Fitting an antibody to a charged helical surface

How does an antibody grip a surface covered in charges? The site on this MerR-like DNA binding protein from Chitinophagaceae is helical, with acidic and basic side chains interspersed among aromatic and aliphatic ones. Covering a charge without supplying a partner costs favorable contact with water, so a binder must match both shape and polarity.

The target sequence is MPAELITVSEYCIHYHTDRAFIDALEQNGLITLTLVEEERFIPYDQLEELEWYSRLHRDLELNLEGIDVVRNLLQKIKSMQDHIRELEARLTQLRY

The starting antibody Fv is VH: EVQLQQSGTVLARPGTSVKMSCKASGYTFTDLYMHWVKQRPGQGLEWIGSINPKNGYTNYKQKFKGKAKLTAVTSASTAYMEVNSLTNEDSAVYYCTRDGFGLTILYWGQGTLVTVSA VL: DIQMTQTTSSLSASLGDRVTIGCRASQDVLFLLNWYQQKPDGAVRLLIYYASILQSGVPSRFSGSGSGTHFSLTISNLEQEDIGTYFCHQDFSDPLTFGSGTKLEIK

Residues are numbered sequentially along each chain. All structures and binding outcomes here come from computation, and none is measured. Each variant is compared with the parent, the best design so far, which is initially an antibody with no reliably modelled position on the target.

What does heavy-chain Asp99 to Glu do? Predicted affinity falls. The mutation lengthens an acid in CDR-H3, but neither version docks convincingly, so contacts cannot explain the loss.

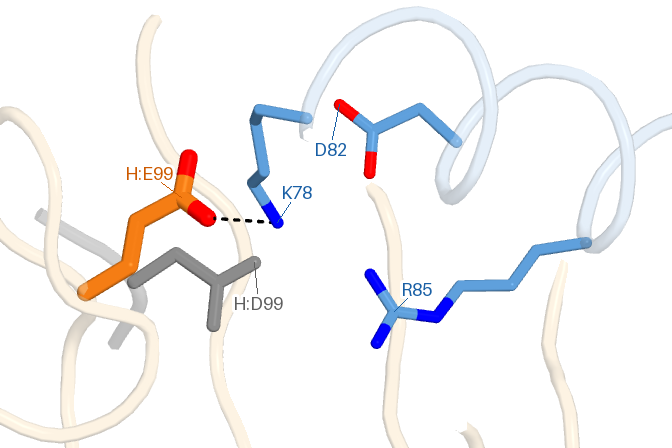
Heavy-chain Asp99 to Glu, with the old side chain gray, the new one orange and target Lys78, Asp82 and Arg85 blue. These views use one predicted model apiece and draw its polar contacts as dashes; some don't hold up in repeat predictions, and the text doesn't count them.

What about heavy-chain Gly100 to Val with light-chain Asp91 to Ala and Leu96 to Asp? This variant is inferior by the score. It restricts the CDR-H3 backbone and moves a charge within CDR-L3, but the pose remains uncertain and no single mutation can be blamed.

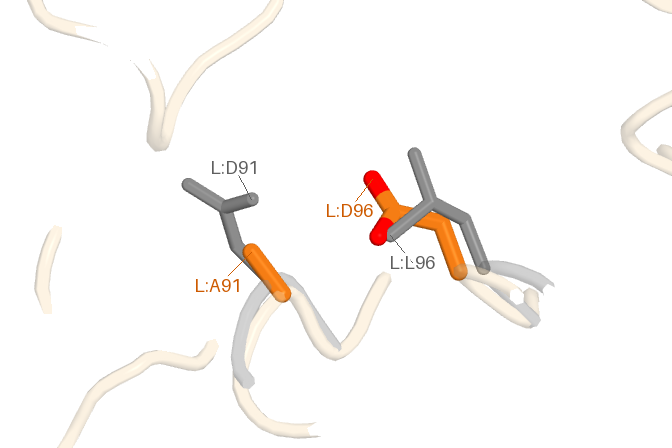
Light-chain Asp91 to Ala and Leu96 to Asp, with the old binder overlaid on the new pose and no target residue near enough to draw.

How does heavy-chain Ser50 to Ile fare? Predicted affinity is about the same. Trading a small hydroxyl for a branched hydrocarbon in CDR-H2 leaves the docking unresolved, and the parent stays.

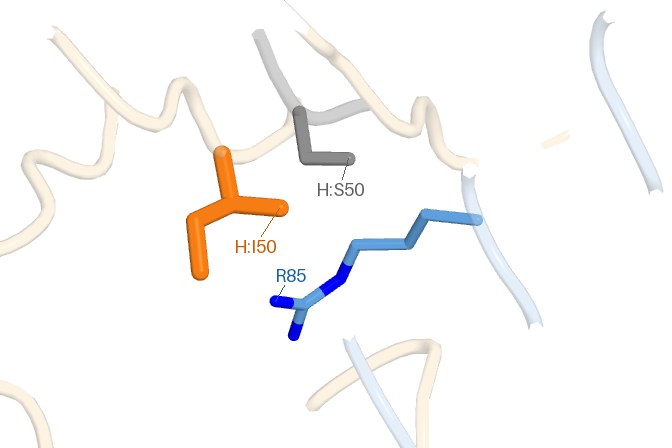
Heavy-chain Ser50 to Ile, shown with target Arg85.

And light-chain Asp94 to Trp? The variant is predicted to bind more weakly. A large ring in CDR-L3 offers more surface to bury, but still no dependable interface emerges to interpret.

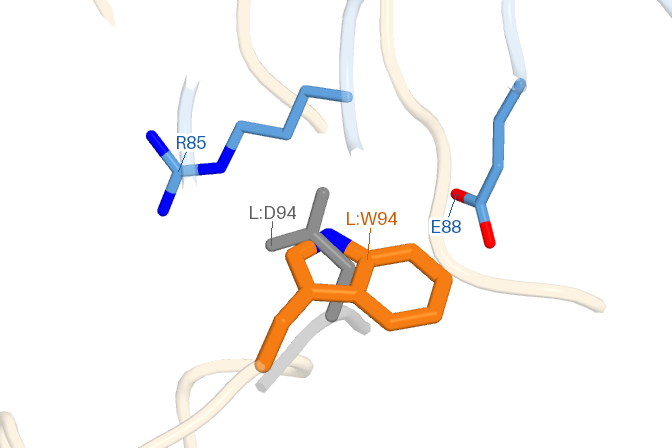
Light-chain Asp94 to Trp, shown with target Arg85 and Glu88.

What happens with heavy-chain Asn52 to Arg and Gly102 to Asp, plus light-chain Ser56 to Phe? Predicted affinity rises, and this variant becomes the parent. A credible pose now appears. On the heavy chain, Arg52 in CDR-H2 forms a salt bridge with target Glu86, while Asp102 in CDR-H3 rests against target Trp52 and pairs with target Arg55. Light-chain Phe56 in CDR-L2 lies against target Arg58.

Opposite charges meet, and a flat ring suits the long side chain of arginine. Any of these could help anchor the antibody, but their shares of the gain cannot be separated.

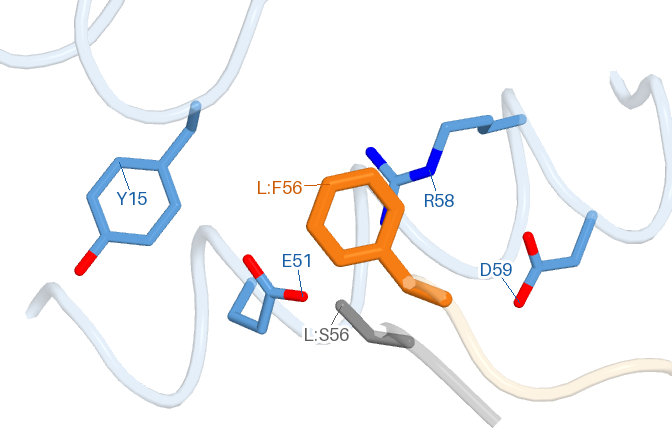
Light-chain Ser56 to Phe by target Tyr15, Glu51, Arg58 and Asp59, with the old binder overlaid on the new pose.

What follows from light-chain Ile53 to Ser? Predicted affinity falls. In the parent, this CDR-L2 isoleucine nestles against target Asp59 and Leu60, whereas with serine the pose becomes unreliable. This particular parent may depend on that packing to stay in place.

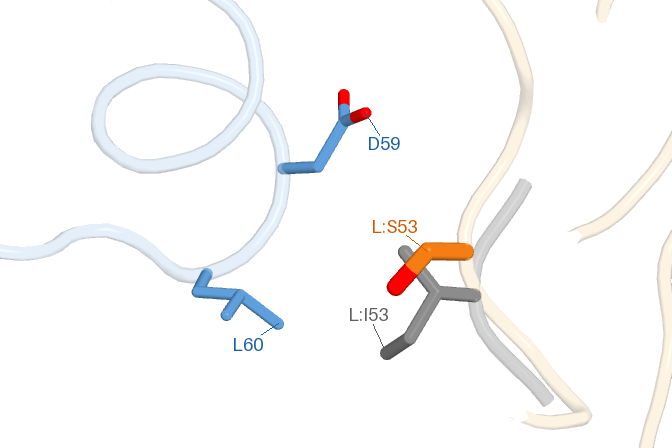
Light-chain Ile53 to Ser, shown with target Asp59 and Leu60.

How does heavy-chain Tyr33 to Asp compare? It is superior by the score and is carried forward. The CDR-H1 tyrosine lies against target Asp82 and Arg85, and the aspartate instead forms a salt bridge with Arg85. The antibody shifts, letting heavy-chain Arg52 pack against target Lys78 and hydrogen-bond to its backbone and to target Gln81.

Heavy-chain Asn59 loses a hydrogen bond to the backbone of target Arg85. Heavy-chain Asp99 gives up a salt bridge with target Lys78, but also escapes the like charge of target Asp82. The benefit may therefore owe as much to the new seating as to the new charge pair.

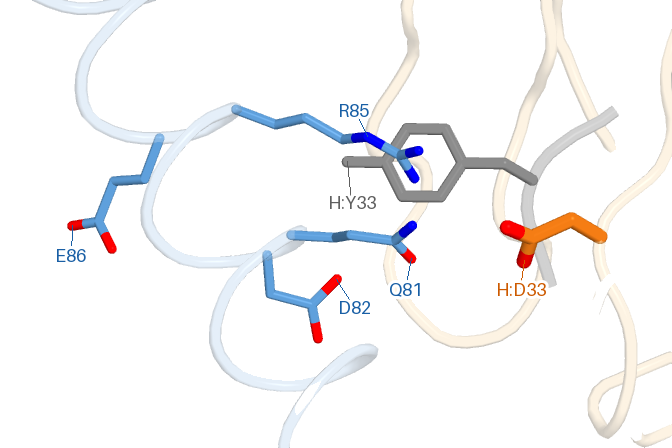
Heavy-chain Tyr33 to Asp, shown with target Gln81, Asp82, Arg85 and Glu86.

What is the effect of heavy-chain Phe101 to Lys? Weaker binding is predicted. The CDR-H3 phenylalanine packs against target Glu48, Glu49 and Trp52. Lysine might seem a natural partner for those acids, yet it only grazes target Lys78. The pose shifts, heavy-chain Arg52 trades target Lys78 and Gln81 for Glu86 and the Asp82 backbone, and heavy-chain Asp33 comes unfavorably close to target Asp82. The ring's packing apparently matters more than a complementary charge.

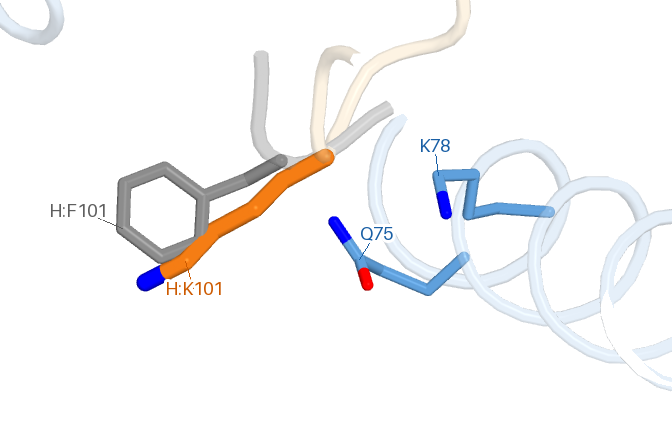
Heavy-chain Phe101 to Lys by target Gln75 and Lys78, with the old binder overlaid on the new pose.

What about the neighboring mutation, heavy-chain Asp102 to Ile? The variant is inferior by the score. In this parent the aspartate simply leans on target Trp52. Isoleucine keeps that contact and adds target Leu74 and Gln75, but in a different pose. The added packing brings no predicted benefit, and the local contacts do not reveal why.

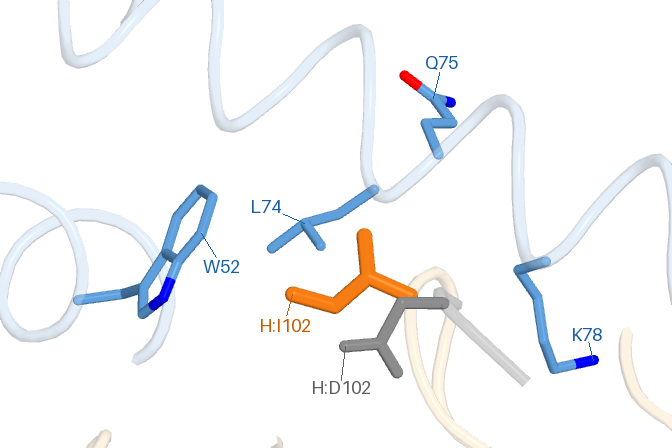
Heavy-chain Asp102 to Ile by target Trp52, Leu74, Gln75 and Lys78, with the old binder overlaid on the new pose.

What does heavy-chain Ser50 to Phe do? Predicted affinity falls sharply. Serine only brushes target Arg85, and with phenylalanine no trustworthy pose remains. The ring may crowd a tight space. The earlier neutral result with isoleucine says little about the room available, since that parent had no settled pose to disturb.

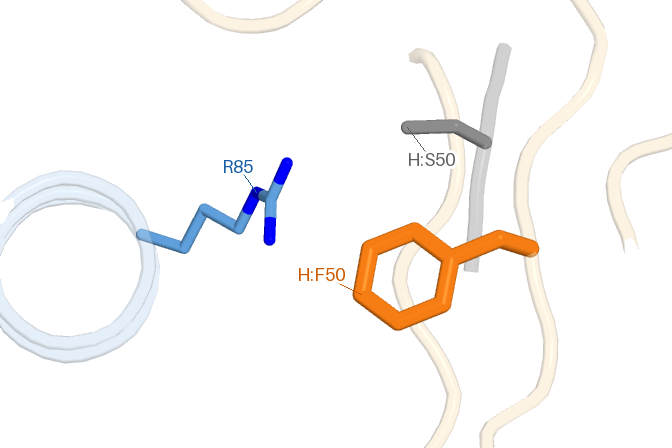
Heavy-chain Ser50 to Phe, shown with target Arg85.

How does heavy-chain Phe101 to Ile turn out? It is predicted to bind more weakly. Isoleucine still touches target Glu48 and Glu49 but loses Trp52. Again the antibody shifts, pulling heavy-chain Arg52 from target Lys78 and Gln81 and bringing heavy-chain Asp33 near target Asp82. Hydrophobicity alone seems insufficient without the ring's reach to the tryptophan.

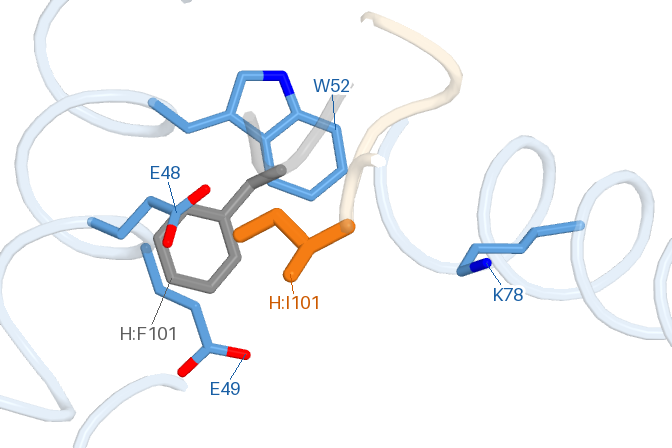
Heavy-chain Phe101 to Ile, shown with target Glu48, Glu49, Trp52 and Lys78.

And heavy-chain Asp102 to Thr? This variant is far inferior by the score. The aspartate's contact with target Trp52 gives way to an uncertain pose. Threonine and isoleucine are both uncharged and branch near the backbone, so the loop may need aspartate's charge or shape, though these variants cannot tell which.

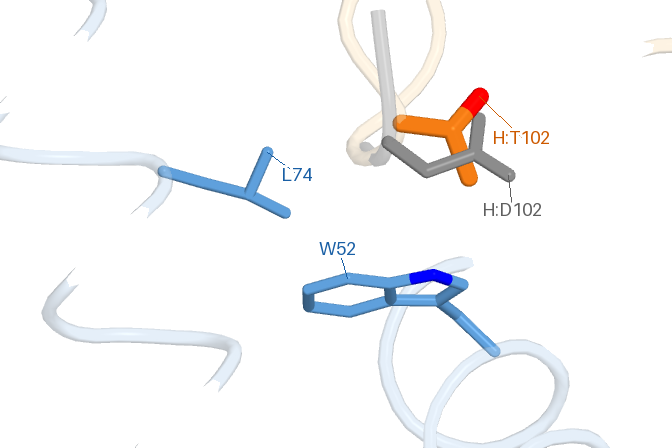
Heavy-chain Asp102 to Thr, shown with target Trp52 and Leu74.

What comes of heavy-chain Phe101 to Met? Predicted affinity falls steeply. Methionine abandons target Glu48, Glu49 and Trp52 and makes only glancing contact with Lys78. Heavy-chain Arg52 and Asp33 are displaced much as with isoleucine. All three replacements lose the tryptophan contact, suggesting that a rigid aromatic ring holds the pose, although the contacts do not explain why methionine fares worst.

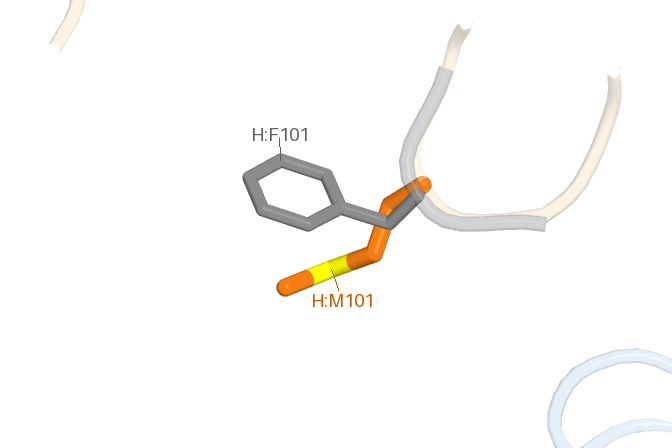
Heavy-chain Phe101 to Met, with the old binder overlaid on the new pose and no target residue near enough to draw.

What happens with light-chain Tyr49 to Glu? The variant is predicted to bind more tightly and becomes the parent. This framework tyrosine, just before CDR-L2, packs against target Arg55 and hydrogen-bonds to it. Glutamate replaces those contacts with a salt bridge, and a full negative charge plausibly suits the arginine better than a neutral hydroxyl does.

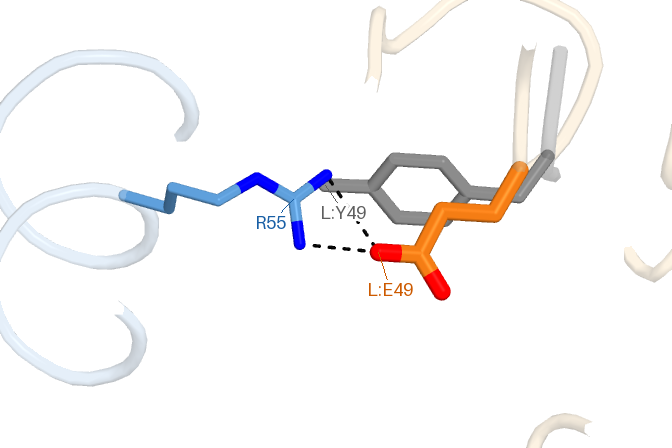
Light-chain Tyr49 to Glu, shown with target Arg55.

How does light-chain Ile53 to Ser fare in this parent? Predicted affinity rises, and the mutation is kept. Serine gives up isoleucine's packing on target Leu60, stays against Asp59 and hydrogen-bonds to both Arg55 and Asp59. Light-chain Tyr50 gains a hydrogen bond to target Trp52 and packing on Leu56, while heavy-chain Leu106 meets target Glu48.

The same mutation was unfavorable before heavy-chain Asp33 and light-chain Glu49 arrived. They may steady the pose or reshape the surroundings of target Arg55 enough for a small hydroxyl to find its partners.

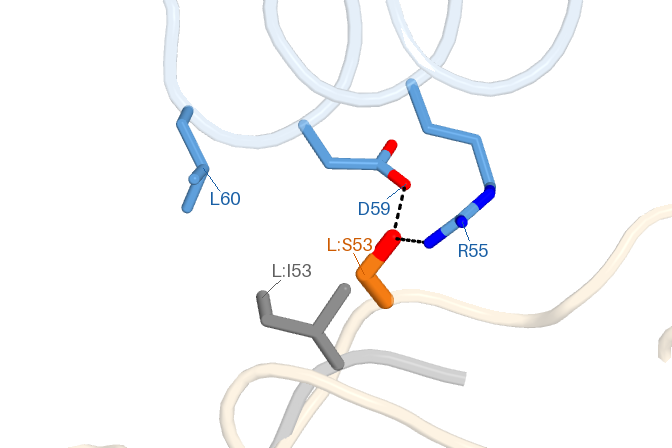
Light-chain Ile53 to Ser, shown with target Arg55, Asp59 and Leu60.

What about heavy-chain Arg52 to Asn with light-chain Ser53 to Leu and Phe56 to Ser? The combination is inferior by the score. Heavy-chain Asn52 packs on and hydrogen-bonds to target Asp82, but lacks arginine's salt bridge there and its reach to Lys78 and Gln81. Light-chain Leu53 trades hydrogen bonds with target Arg55 and Asp59 for packing on Leu60. Light-chain Ser56 hydrogen-bonds to target Glu51, where phenylalanine covered Tyr15, Glu51, Ser54, Arg55 and Arg58. Each loss could contribute, and none is isolated.

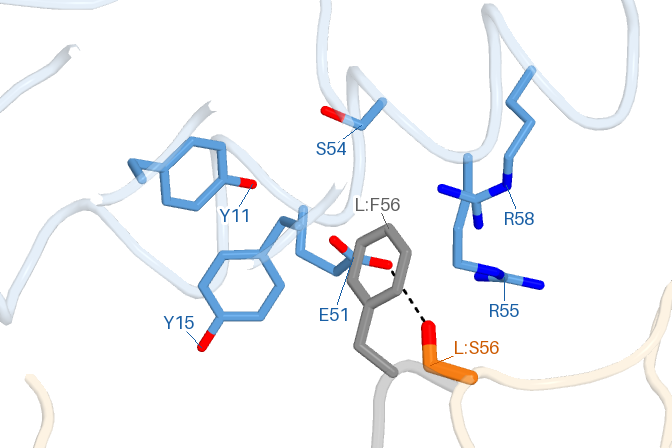
Light-chain Phe56 to Ser, shown with target Tyr11, Tyr15, Glu51, Ser54, Arg55 and Arg58.

Which design is best overall? It carries heavy-chain Asp33, Arg52 and Asp102 with light-chain Glu49, Ser53 and Phe56. It is far superior to the start by the score, and its interface is modelled with confidence.

Its sequence is VH: EVQLQQSGTVLARPGTSVKMSCKASGYTFTDLDMHWVKQRPGQGLEWIGSIRPKNGYTNYKQKFKGKAKLTAVTSASTAYMEVNSLTNEDSAVYYCTRDGFDLTILYWGQGTLVTVSA VL: DIQMTQTTSSLSASLGDRVTIGCRASQDVLFLLNWYQQKPDGAVRLLIEYASSLQFGVPSRFSGSGSGTHFSLTISNLEQEDIGTYFCHQDFSDPLTFGSGTKLEIK

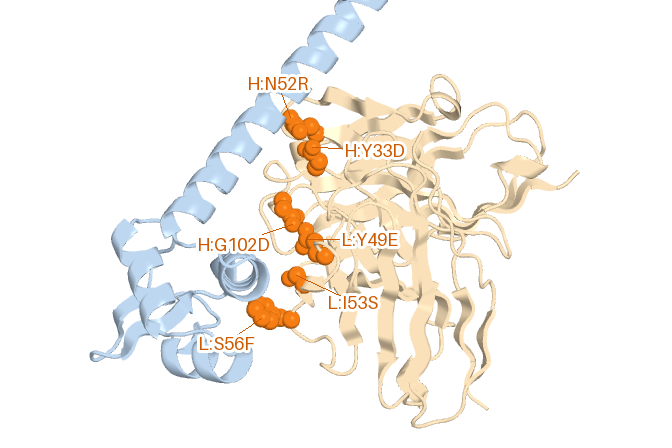
The whole final complex, with the target pale blue, the binder pale orange and side chains that differ from the start as orange spheres.

What does this target want from a binder? Around target Trp52, the predictions favor an aromatic ring at heavy-chain 101, aspartate at heavy-chain 102 and the hydrogen-bonding ring of light-chain Tyr50. Around target Arg55, they favor an acid at light-chain 49 and, in that setting, a small hydroxyl at light-chain 53. Light-chain Phe56 supplies broad packing between target Tyr15 and Arg58, and heavy-chain Arg52 offers a long positive side chain to target Lys78, Gln81 and Asp82, though neither is tested alone. Aspartate is preferred to tyrosine at heavy-chain 33, even though its salt bridge is not among the final contacts.

The predictions argue against a bulky ring at heavy-chain 50, nonaromatic replacements at heavy-chain 101, branched neutral residues at heavy-chain 102, and shifts that push heavy-chain Asp33 toward target Asp82. They also favor retesting a rejected mutation once its surroundings change.